# Variants of a minibinder against a Eubacteriales phosphotyrosine protein phosphatase

The target is a phosphotyrosine protein phosphatase from Eubacteriales.

Target sequence: MKKYDKLIFVDSDDTDRAPMASAIMQKKYLLSPLKVCSRGLVVLFPEPVNQKAEAVLVSNGLTAKEHAATQLSQEDISGKVLLLTMEEAQKEKIRTGYTNALNVYTIAEYTGVSEDVAPLYGAPLSAYGKCYETLEALINRLVIQLNEEELKK

Starting binder: NPELERSKAKQWKSVKTYASIAARQRRLQRAAATGEGAEEASPAALAEVAKERREAEEVLDKSEKEWFVLRPKLPRDYDREQRRARGEPDDDD

Co-folded model of the target and the binder:
Amino acid sequence: MKKYDKLIFVDSDDTDRAPMASAIMQKKYLLSPLKVCSRGLVVLFPEPVNQKAEAVLVSNGLTAKEHAATQLSQEDISGKVLLLTMEEAQKEKIRTGYTNALNVYTIAEYTGVSEDVAPLYGAPLSAYGKCYETLEALINRLVIQLNEEELKK
Amino acid sequence: NPELERSKAKQWKSVKTYASIAARQRRLQRAAATGEGAEEASPAALAEVAKERREAEEVLDKSEKEWFVLRPKLPRDYDREQRRARGEPDDDD
């Protein structure tokens, strides 16, 4: 039985780290298909991706131009959905604010690294570039883990 | 809202400009590192594309600041700006 059928990257506002992670993940090869998107914990309107985040994505051959910030809802959550947050506080907000959120982790803890993904709001473009590299490295680890789990069946 | 639409158009134009320059810089840096096409990757060419990239980054930053003025404000974004103006640390998310 397949463990997950959907992966949701979660951030506070769904305008930078999470849509960047989603764009990176969607281009990776998985042995078993997985739907990938991103969500925010507090979203007031369908805000486009931050332009510095998009600039870094495009310079790496990716894009989130069609992205609109989307509120994490109870309908997003099931036992087959993996939720990966950028930071520990976001994980705790999901665990206390939603039901049936059985598979919630920070991306750092899921992939076995010690540091969470640092927030970007107000940062210079170079910080967005560094964040992209961090997210890609974490996602490469994630892809290996998910494919190894599929092969153990 | 025509002001929001103009700001979005400026954003996408500045993103496209930056991405084009960044891609050219990457190609020149790779050529310099590998020796394949190293003639095009002279120190002068690398310096010129670095200058162009910095200028495009300034345009991106200005465009982002215009967006932050126009966009509907989240309470956390507004509160963070006020704290920086007063020299106080940011809140936890």
């Amino acid at each position: 039985m397949k463990k997950y059928d959907k992966l949701i990257f979660v951030d506070s506002d769904d305008t930078d780290r999470a849509p960047m992670a989603s764009a990176i993940m969607q281009k990776k090869y998985l042995l078993s298909p997985l739907k990938v998107c991103s969500r925010g914990l507090v979203v007031l309107f369908p805000e486009p991706v931050n332009q510095k985040a998009e600039a870094v994505l495009v310079s790496n051959g990716l894009t989130a131009k069609e992205h609109a910030a989307t509120q994490l809802s109870q309908e997003d959550i099931s036992g087959k959905v993996l939720l990966l947050t950028m930071e520990e506080a976001q994980k705790e907000k999901i665990r206390t604010g939603y039901t049936n959120a059985l598979n919630v982790y920070t991306i750092a803890e899921y992939t076995g690294v010690s540091e969470d993904v640092a927030p970007l709001y107000g940062a210079p473009l170079s910080a967005y570039g560094k964040c992209y590299e961090t997210l890609e490295a974490l996602i490469n680890r994630l892809v290996i883990q998910l494919n190894e789990e599929e092969l153990k069946k | 809202n025509p002001e929001l639409e103009r700001s979005k158009a400026k954003q996408w134009k500045s993103v496209k400009t930056y991405a084009s320059i960044a891609a050219r810089q990457r190609r020149l840096q790779r050529a310099a590192a590998t020796g394949e096409g190293a003639e095009e990757a002279s120190p002068a060419a690398l310096a010129e594309v670095a200058k162009e990239r910095r200028e495009a980054e300034e345009v991106l930053d200005k465009s982002e600041k215009e967006w932050f003025v126009l966009r509907p404000k989240l309470p956390r974004d507004y509160d963070r700006e006020q704290r920086r103006a007063r020299g106080e640390p940011d809140d936890d998310d």

Every structure and every effect on binding described here comes from computation, not from an experiment.

1. The first change is S63G, in helix 2 of the binder, where the serine hydrogen-bonds to target Q51. Our model suggests that S63G enhances recognition of the target. The glycine makes no consistent contact in this mutant, and binder E64 stops resting against target Q51, so the contacts don't explain the gain. One possibility is that removing the side chain leaves more room for that glutamine. This mutant becomes the template, meaning the best design so far and the one that receives further changes.

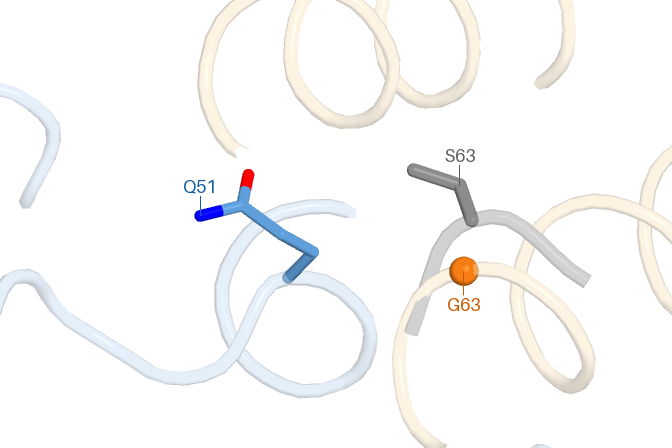
S63G beside target Q51, with the old side chain in gray, the new residue in orange and the target in blue. These views use one predicted model apiece and draw its polar contacts as dashes; the discussion ignores those that don't recur across predictions.

2. E57Y/R84V alters two charged residues in helix 2. Binder E57 lies against target L125, while binder R84 only grazes target Y121. Note that the pair is expected to weaken the complex severely. The model cannot place this mutant on the target with any certainty, so there are no new contacts to interpret. A bulky ring may fit poorly where the flexible glutamate sat, but either change could be responsible. The template keeps both original residues.

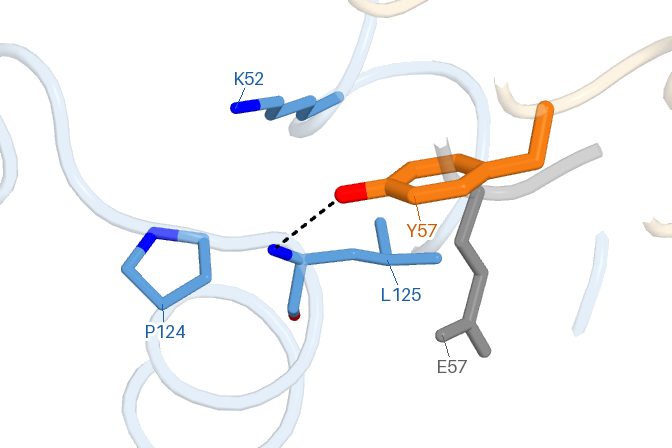
The E57Y change, shown with target K52, P124 and L125.

3. W12K/A22V lies in helix 1. In the template, binder W12 leans on target Q51, E54 and K65, and binder A22 just reaches target S59. Honestly, the mutant looks like an improvement in the predictions. The lysine finds no lasting partner and the valine still only brushes target S59, but in helix 2, L60 gains contact with target A55 and E64 regains target Q51. Perhaps shedding the large indole lets the helices settle better, although the two changes aren't tested apart and neither can take the credit. Both join S63G in the template.

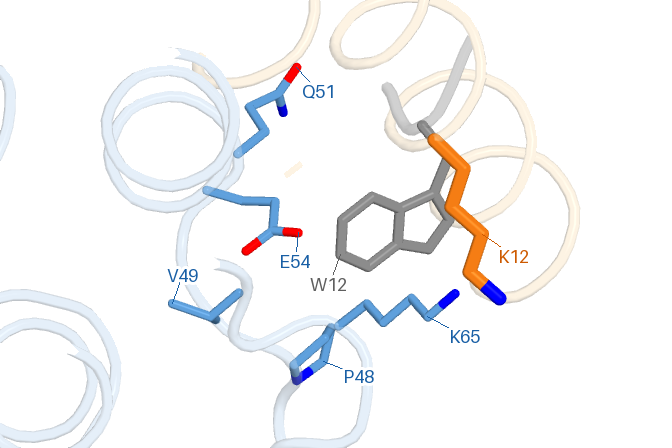
The W12K change among target P48, V49, Q51, E54 and K65.

4. L60V shortens a helix 2 leucine that sits against target A55. The predicted effect on affinity is strongly detrimental. The valine touches target L125 instead, and the binder shifts. Binder D61 picks up target P124 and the backbone of L125, and binder R26 hydrogen-bonds to target N60. Meanwhile binder V15 loses target Q51 and E54, and binder K8 loses target P48. Leucine's reach probably helps seat the binder on the target helix, and beta-branched valine is also a poorer helix former. L60 stays.

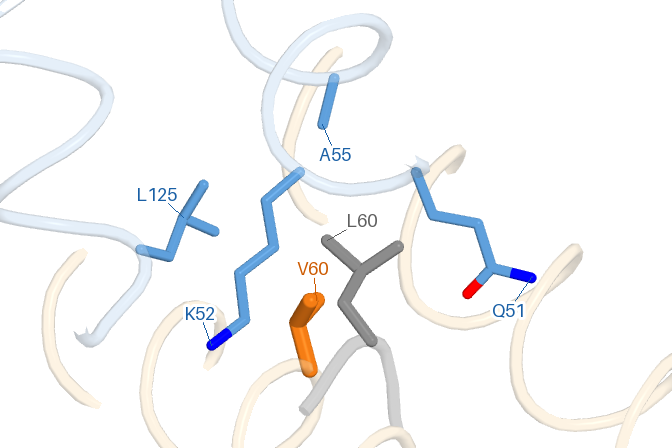
L60V with target Q51, K52, A55 and L125.

5. E57W/W67K changes two sites along helix 2. Binder E57 touches target L125, while binder W67 covers the target loop residues F45, E47 and P48 and hydrogen-bonds to E47. Should this pair be adopted, the target is predicted to be held far more weakly. The binder takes up a different pose, with W57 lacking a regular partner and K67 hardly reaching target Q51. Losing the broad indole surface over the loop is a plausible cause, but the change at 57 may contribute too. Neither is kept.

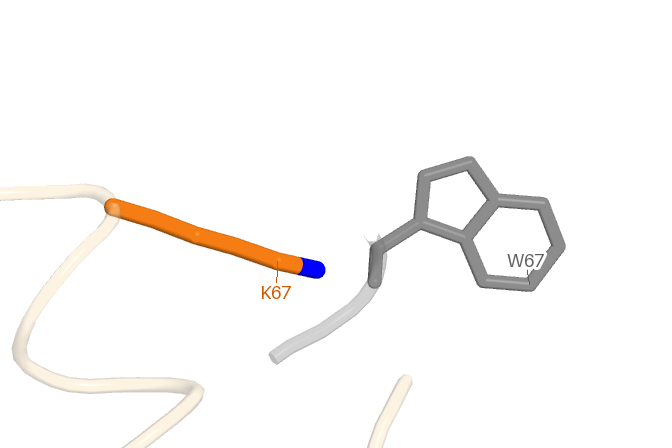
W67K, with the old binder laid onto the new pose and no target residue near enough to draw.

6. Q11L replaces a helix 1 glutamine that rests against target Q51. Our model suggests that Q11L greatly hinders recognition of the target. No reliable bound arrangement emerges, so any explanation is tentative. Leucine is similar in size to glutamine but has no amide, and a purely nonpolar group may be a poor neighbor for the polar end of target Q51. The template retains Q11.

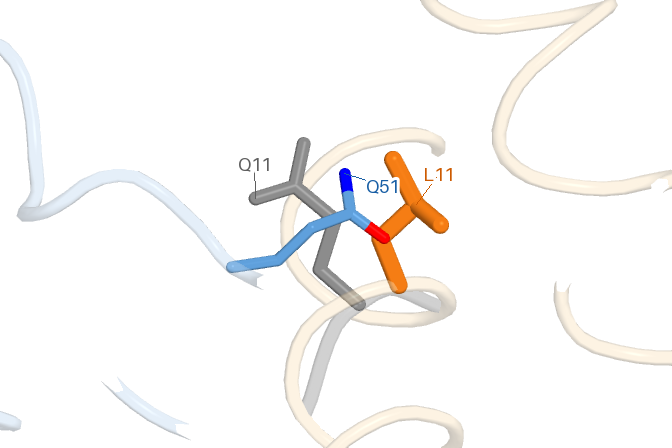
Q11L next to target Q51, with the mutant laid onto the earlier design's pose.

7. R71H concerns a helix 2 arginine that lies on target F45 and forms a salt bridge with target E47. Note that R71H is expected to weaken the complex considerably. Histidine still touches target F45, but the salt bridge is gone. Binder W67 also loses its packing against target E47 and binder P72 comes off target F45, while binder L60 gains target L125. The short, rigid ring may sit awkwardly at this loop and disturb its neighbors, so the lost charge need not be the cause. The change is dropped.

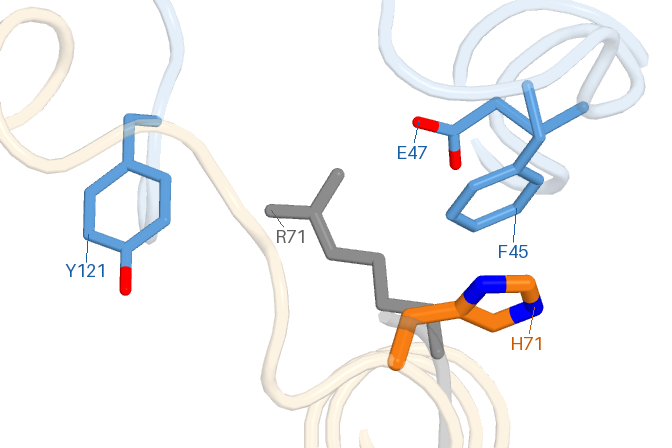
R71H with target F45, E47 and Y121.

8. V15N puts an amide in helix 1, where the valine nestles against target Q51, E54 and A55. Honestly, the modelled mutant looks like a big step backward. The asparagine hydrogen-bonds to the backbone of target Q51, and binder S14 and the E64 backbone also bond to that glutamine. However, a bond that the template makes from the G63 backbone to target Q51 disappears, as does packing there by binder E64, and binder L60 trades target A55 for Q51. The new polar contacts apparently don't repay the loss of a snug nonpolar fit, perhaps because burying an amide means stripping away its water. V15 remains.

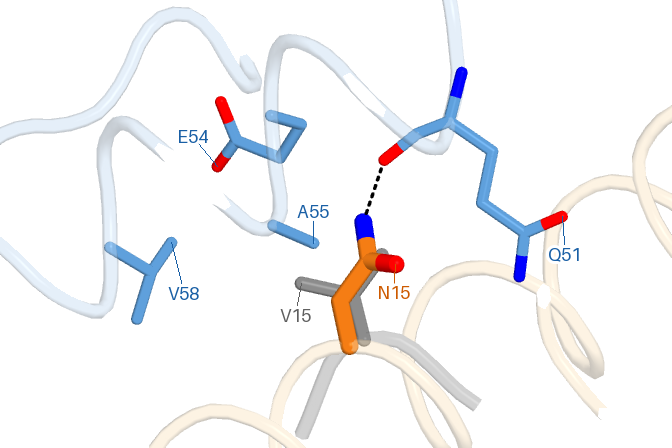
V15N facing target Q51, E54, A55 and V58.

9. W67R is a single change to the helix 2 tryptophan that spans target F45, E47 and P48 and donates a hydrogen bond to E47. The computed effect on affinity is heavily detrimental. Arginine forms a salt bridge with target E47 and still touches P48, but the pose slips, and neither it nor binder R71 lies against target F45. As with the lysine in mutant 5, a positive charge seems a poor substitute for a flat aromatic face on this loop. The template keeps W67.

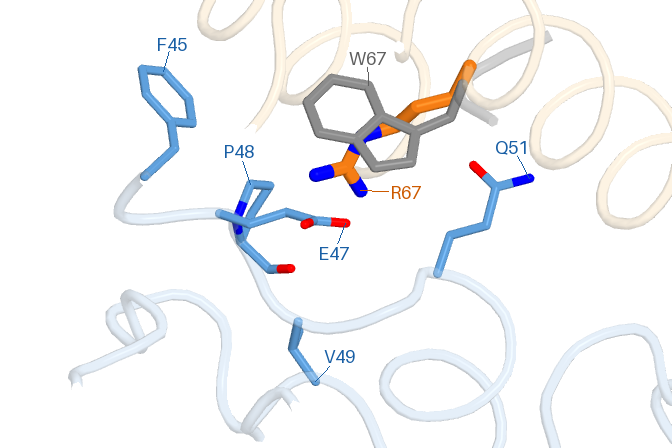
W67R with target F45, E47, P48, V49 and Q51.

10. D61W swaps out a helix 2 aspartate that sits against target K52 and forms a salt bridge with it. Should D61W be adopted, the model expects a much weaker hold on the target. The binder docks differently, with the tryptophan against target L41, V42, K93 and Y98. The likely reading is that losing the charge pair, adding so much bulk, or both, spoils the original fit. New contacts mean little when the whole binder has moved to make them. D61 is retained.

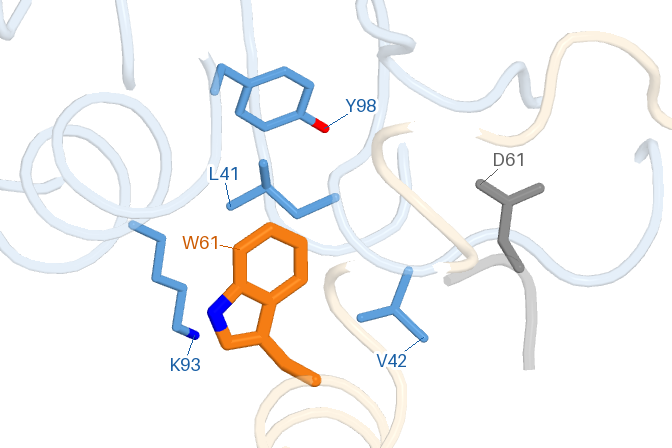
D61W with target L41, V42, K93 and Y98, the old binder laid onto the new pose.

11. A19S adds a hydroxyl to a helix 1 alanine that touches target V58. Our model suggests that A19S has no real effect on recognition of the target. Serine keeps the same contact, so a small side chain seems to be enough here, whether or not it is mildly polar. With nothing gained, the template stays as it is.

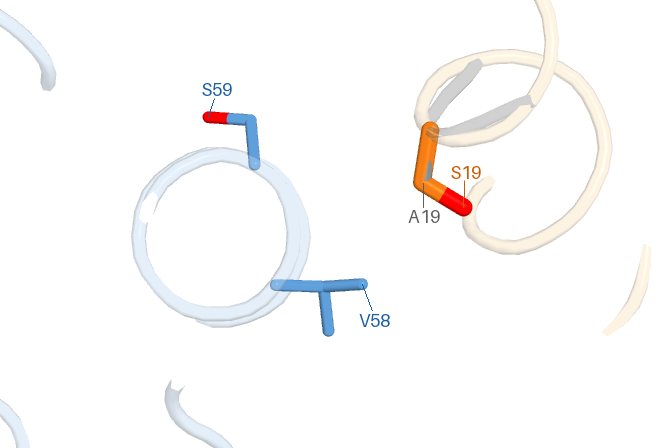
A19S near target V58 and S59.

12. F68N/K73Y falls in helix 2, where binder F68 leans on target Y121 and binder K73 skims target L44. Note that the pair is expected to leave the complex about as strong as before. Neither new residue holds a contact. Binder R71 and P72 leave target F45 as binder L74 moves onto it, and binder K8 loses target P48. Binder R71 and L60 gain packing with target E47 and L125, respectively. These exchanges may cancel out, and the aromatic contact at 68 looks dispensable. The pair is not carried forward.

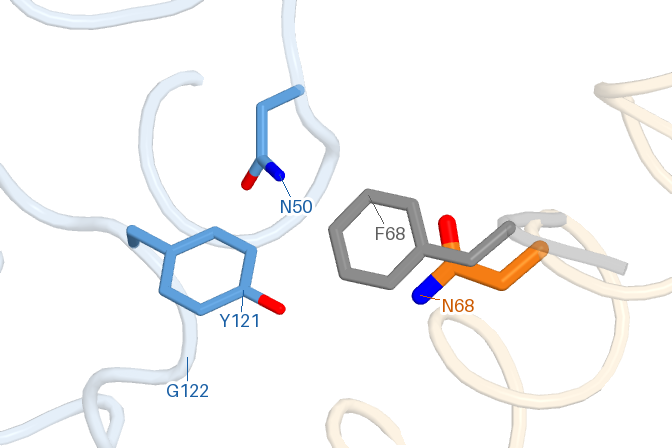
The F68N change with target N50, Y121 and G122.

13. P75A replaces a helix 2 proline that contacts target V42. Honestly, this mutant looks like an improvement in the model. The alanine lies against target L44 and F45, binder L74 and Y78 also gather on F45, and binder R71 adds packing against target E47. In exchange, binder K8, P72 and L74 give up target P48, F45 and L44, respectively. Proline lacks the backbone NH needed for a helical hydrogen bond, so alanine may let this stretch form a more regular helix along the hydrophobic loop. P75A enters the template.

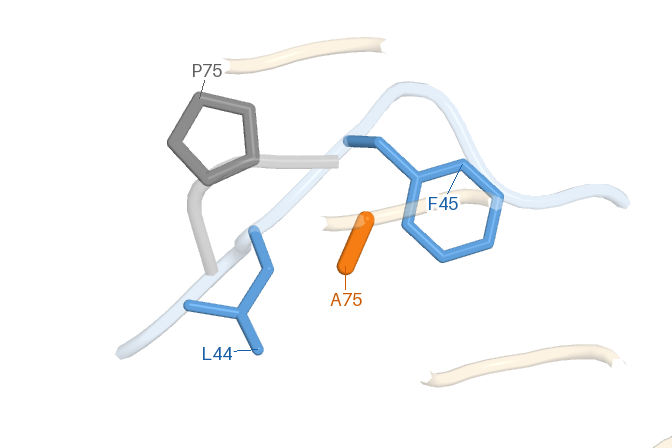
P75A against target L44 and F45, with the old binder laid onto the new pose.

14. R26F changes a helix 1 arginine that hydrogen-bonds to the backbone of target S59. As for an effect on affinity, essentially none is expected. Phenylalanine has no stable contact, and binder V22 also loses touch with target S59. The hydrogen bond is probably worth little because it lies at the rim of the interface, where water can take its place. The template keeps R26.

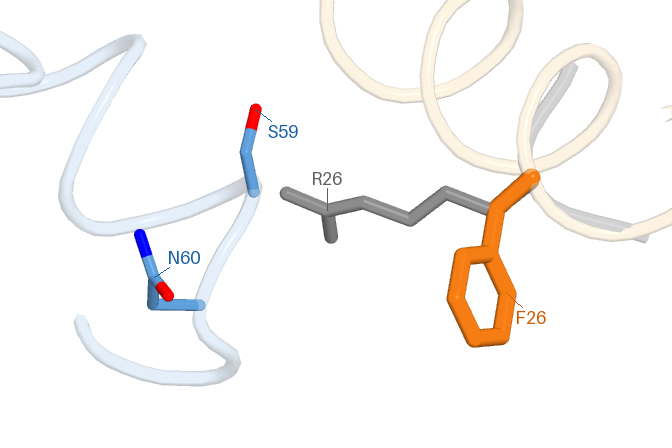
R26F near target S59 and N60.

15. L4Y/R71A involves both helices. Binder L4, in helix 1, makes only glancing contact with target P48, while binder R71 lies across target F45 and E47 and pairs with the latter's charge. Should both changes be adopted, the target is predicted to be held about equally tightly. The tyrosine settles on target P48, and the alanine touches target F45 with no salt bridge. Compared with mutant 7, this suggests that arginine isn't always required. The tyrosine may compensate, alanine may intrude less than histidine, or P75A may have secured the loop, and this mutant can't separate those explanations. Neither change is taken up.

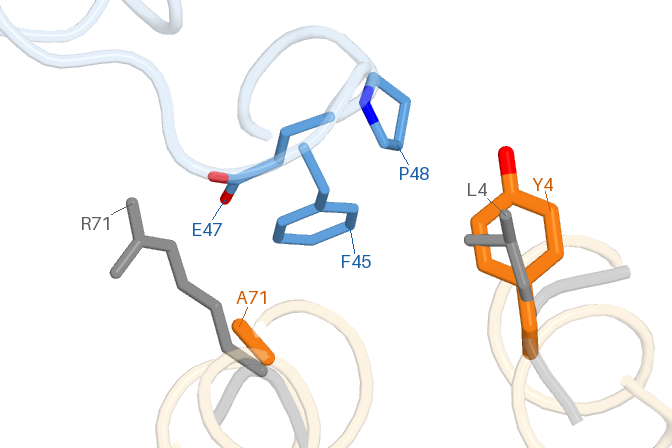
R71A and L4Y with target F45, E47 and P48.

16. F68R puts a charge in place of the helix 2 phenylalanine that rests on target Y121. Our model suggests that F68R leaves recognition of the target much the same. Arginine maintains the contact, plausibly because its long chain and flat guanidinium group can also lie along a ring. Together with mutant 12, this points to a tolerant position. F68 stays in the template.

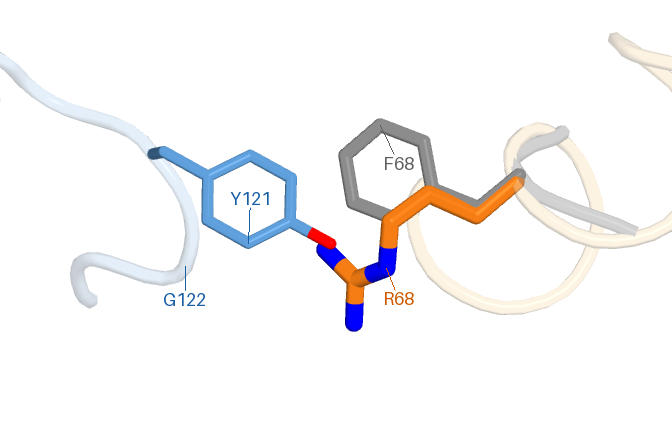
F68R beside target Y121 and G122.

17. Y18P sits within helix 1, where the tyrosine bridges target A55 and L125. Note that Y18P is expected to weaken the complex sharply. Proline keeps neither contact and the binder shifts, pulling its Q11 off target Q51 and its V15 off target Q51 and E54. The change removes a large packing surface and probably distorts the helix as well, so it can't tell us how much the tyrosine itself is worth. Y18 is kept.

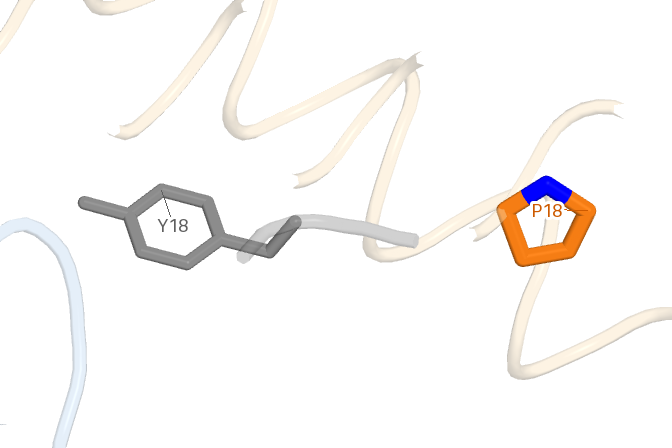
Y18P, with the old binder laid onto the new pose and no target residue within drawing range.

18. A75Y enlarges the helix 2 alanine that touches target L44 and F45. Honestly, the prediction looks like a wash. Tyrosine contacts the same two residues, so there is room for a ring but no evident reward for it. That fits the idea that the gain in mutant 13 comes mainly from removing proline. The template keeps A75.

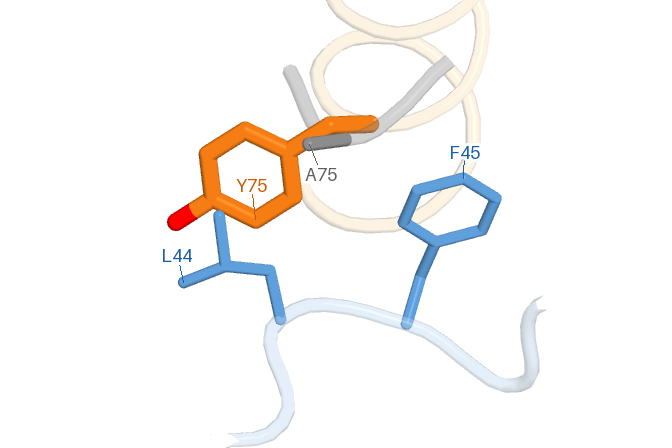
A75Y against target L44 and F45.

The best design of the series is mutant 13, which carries W12K/A22V/S63G/P75A. It ranks far above the starting binder in predicted binding, and its interface is modelled with confidence.

Final binder: NPELERSKAKQKKSVKTYASIVARQRRLQRAAATGEGAEEASPAALAEVAKERREAEEVLDKGEKEWFVLRPKLARDYDREQRRARGEPDDDD

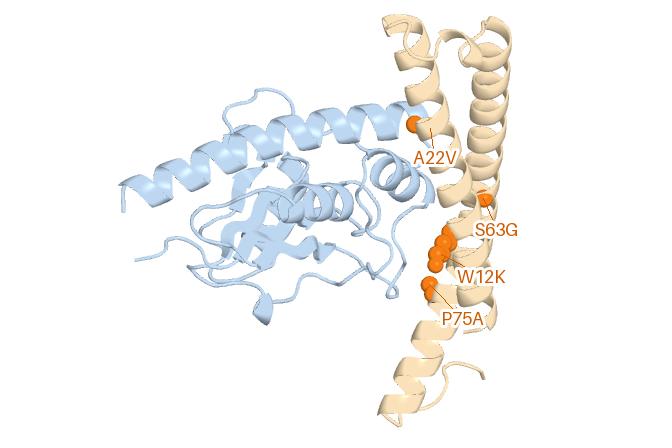
The whole final complex, with the target in pale blue, the binder in pale orange and the side chains that differ from the start as orange spheres.

The predictions favor a binder that grips two neighboring parts of this target. The first is the target helix bearing Q51, K52 and A55, together with nearby L125. Here the preferred binder has a compact nonpolar valine at 15, a leucine's reach at 60, a polar glutamine at 11 and an unbroken helix through Y18. Acidic D61 and E64 pair with target K52, and E64 also hydrogen-bonds to target N50 and Y128, though it is never varied. Glycine does better than serine at 63, and K12 with V22 does better than the starting pair.

The second is the target loop from L44 to P48. There the predictions favor the broad aromatic face of binder W67, supported by R71, L74 and Y78 around target F45, with alanine or tyrosine in place of proline at 75. Binder positions 19, 26 and 68 tolerate the changes tried, so they look like the safest places to vary.

The changes to avoid, according to the model, are a positive residue in place of W67, asparagine at 15, valine at 60, leucine at 11, tryptophan at 61, histidine at 71 and proline at 18 or 75. Large aromatics at 57 are also suspect, though they appear only alongside other changes. Across the series, a well-seated pose with close packing tends to count for more in the predictions than an added hydrogen bond or salt bridge.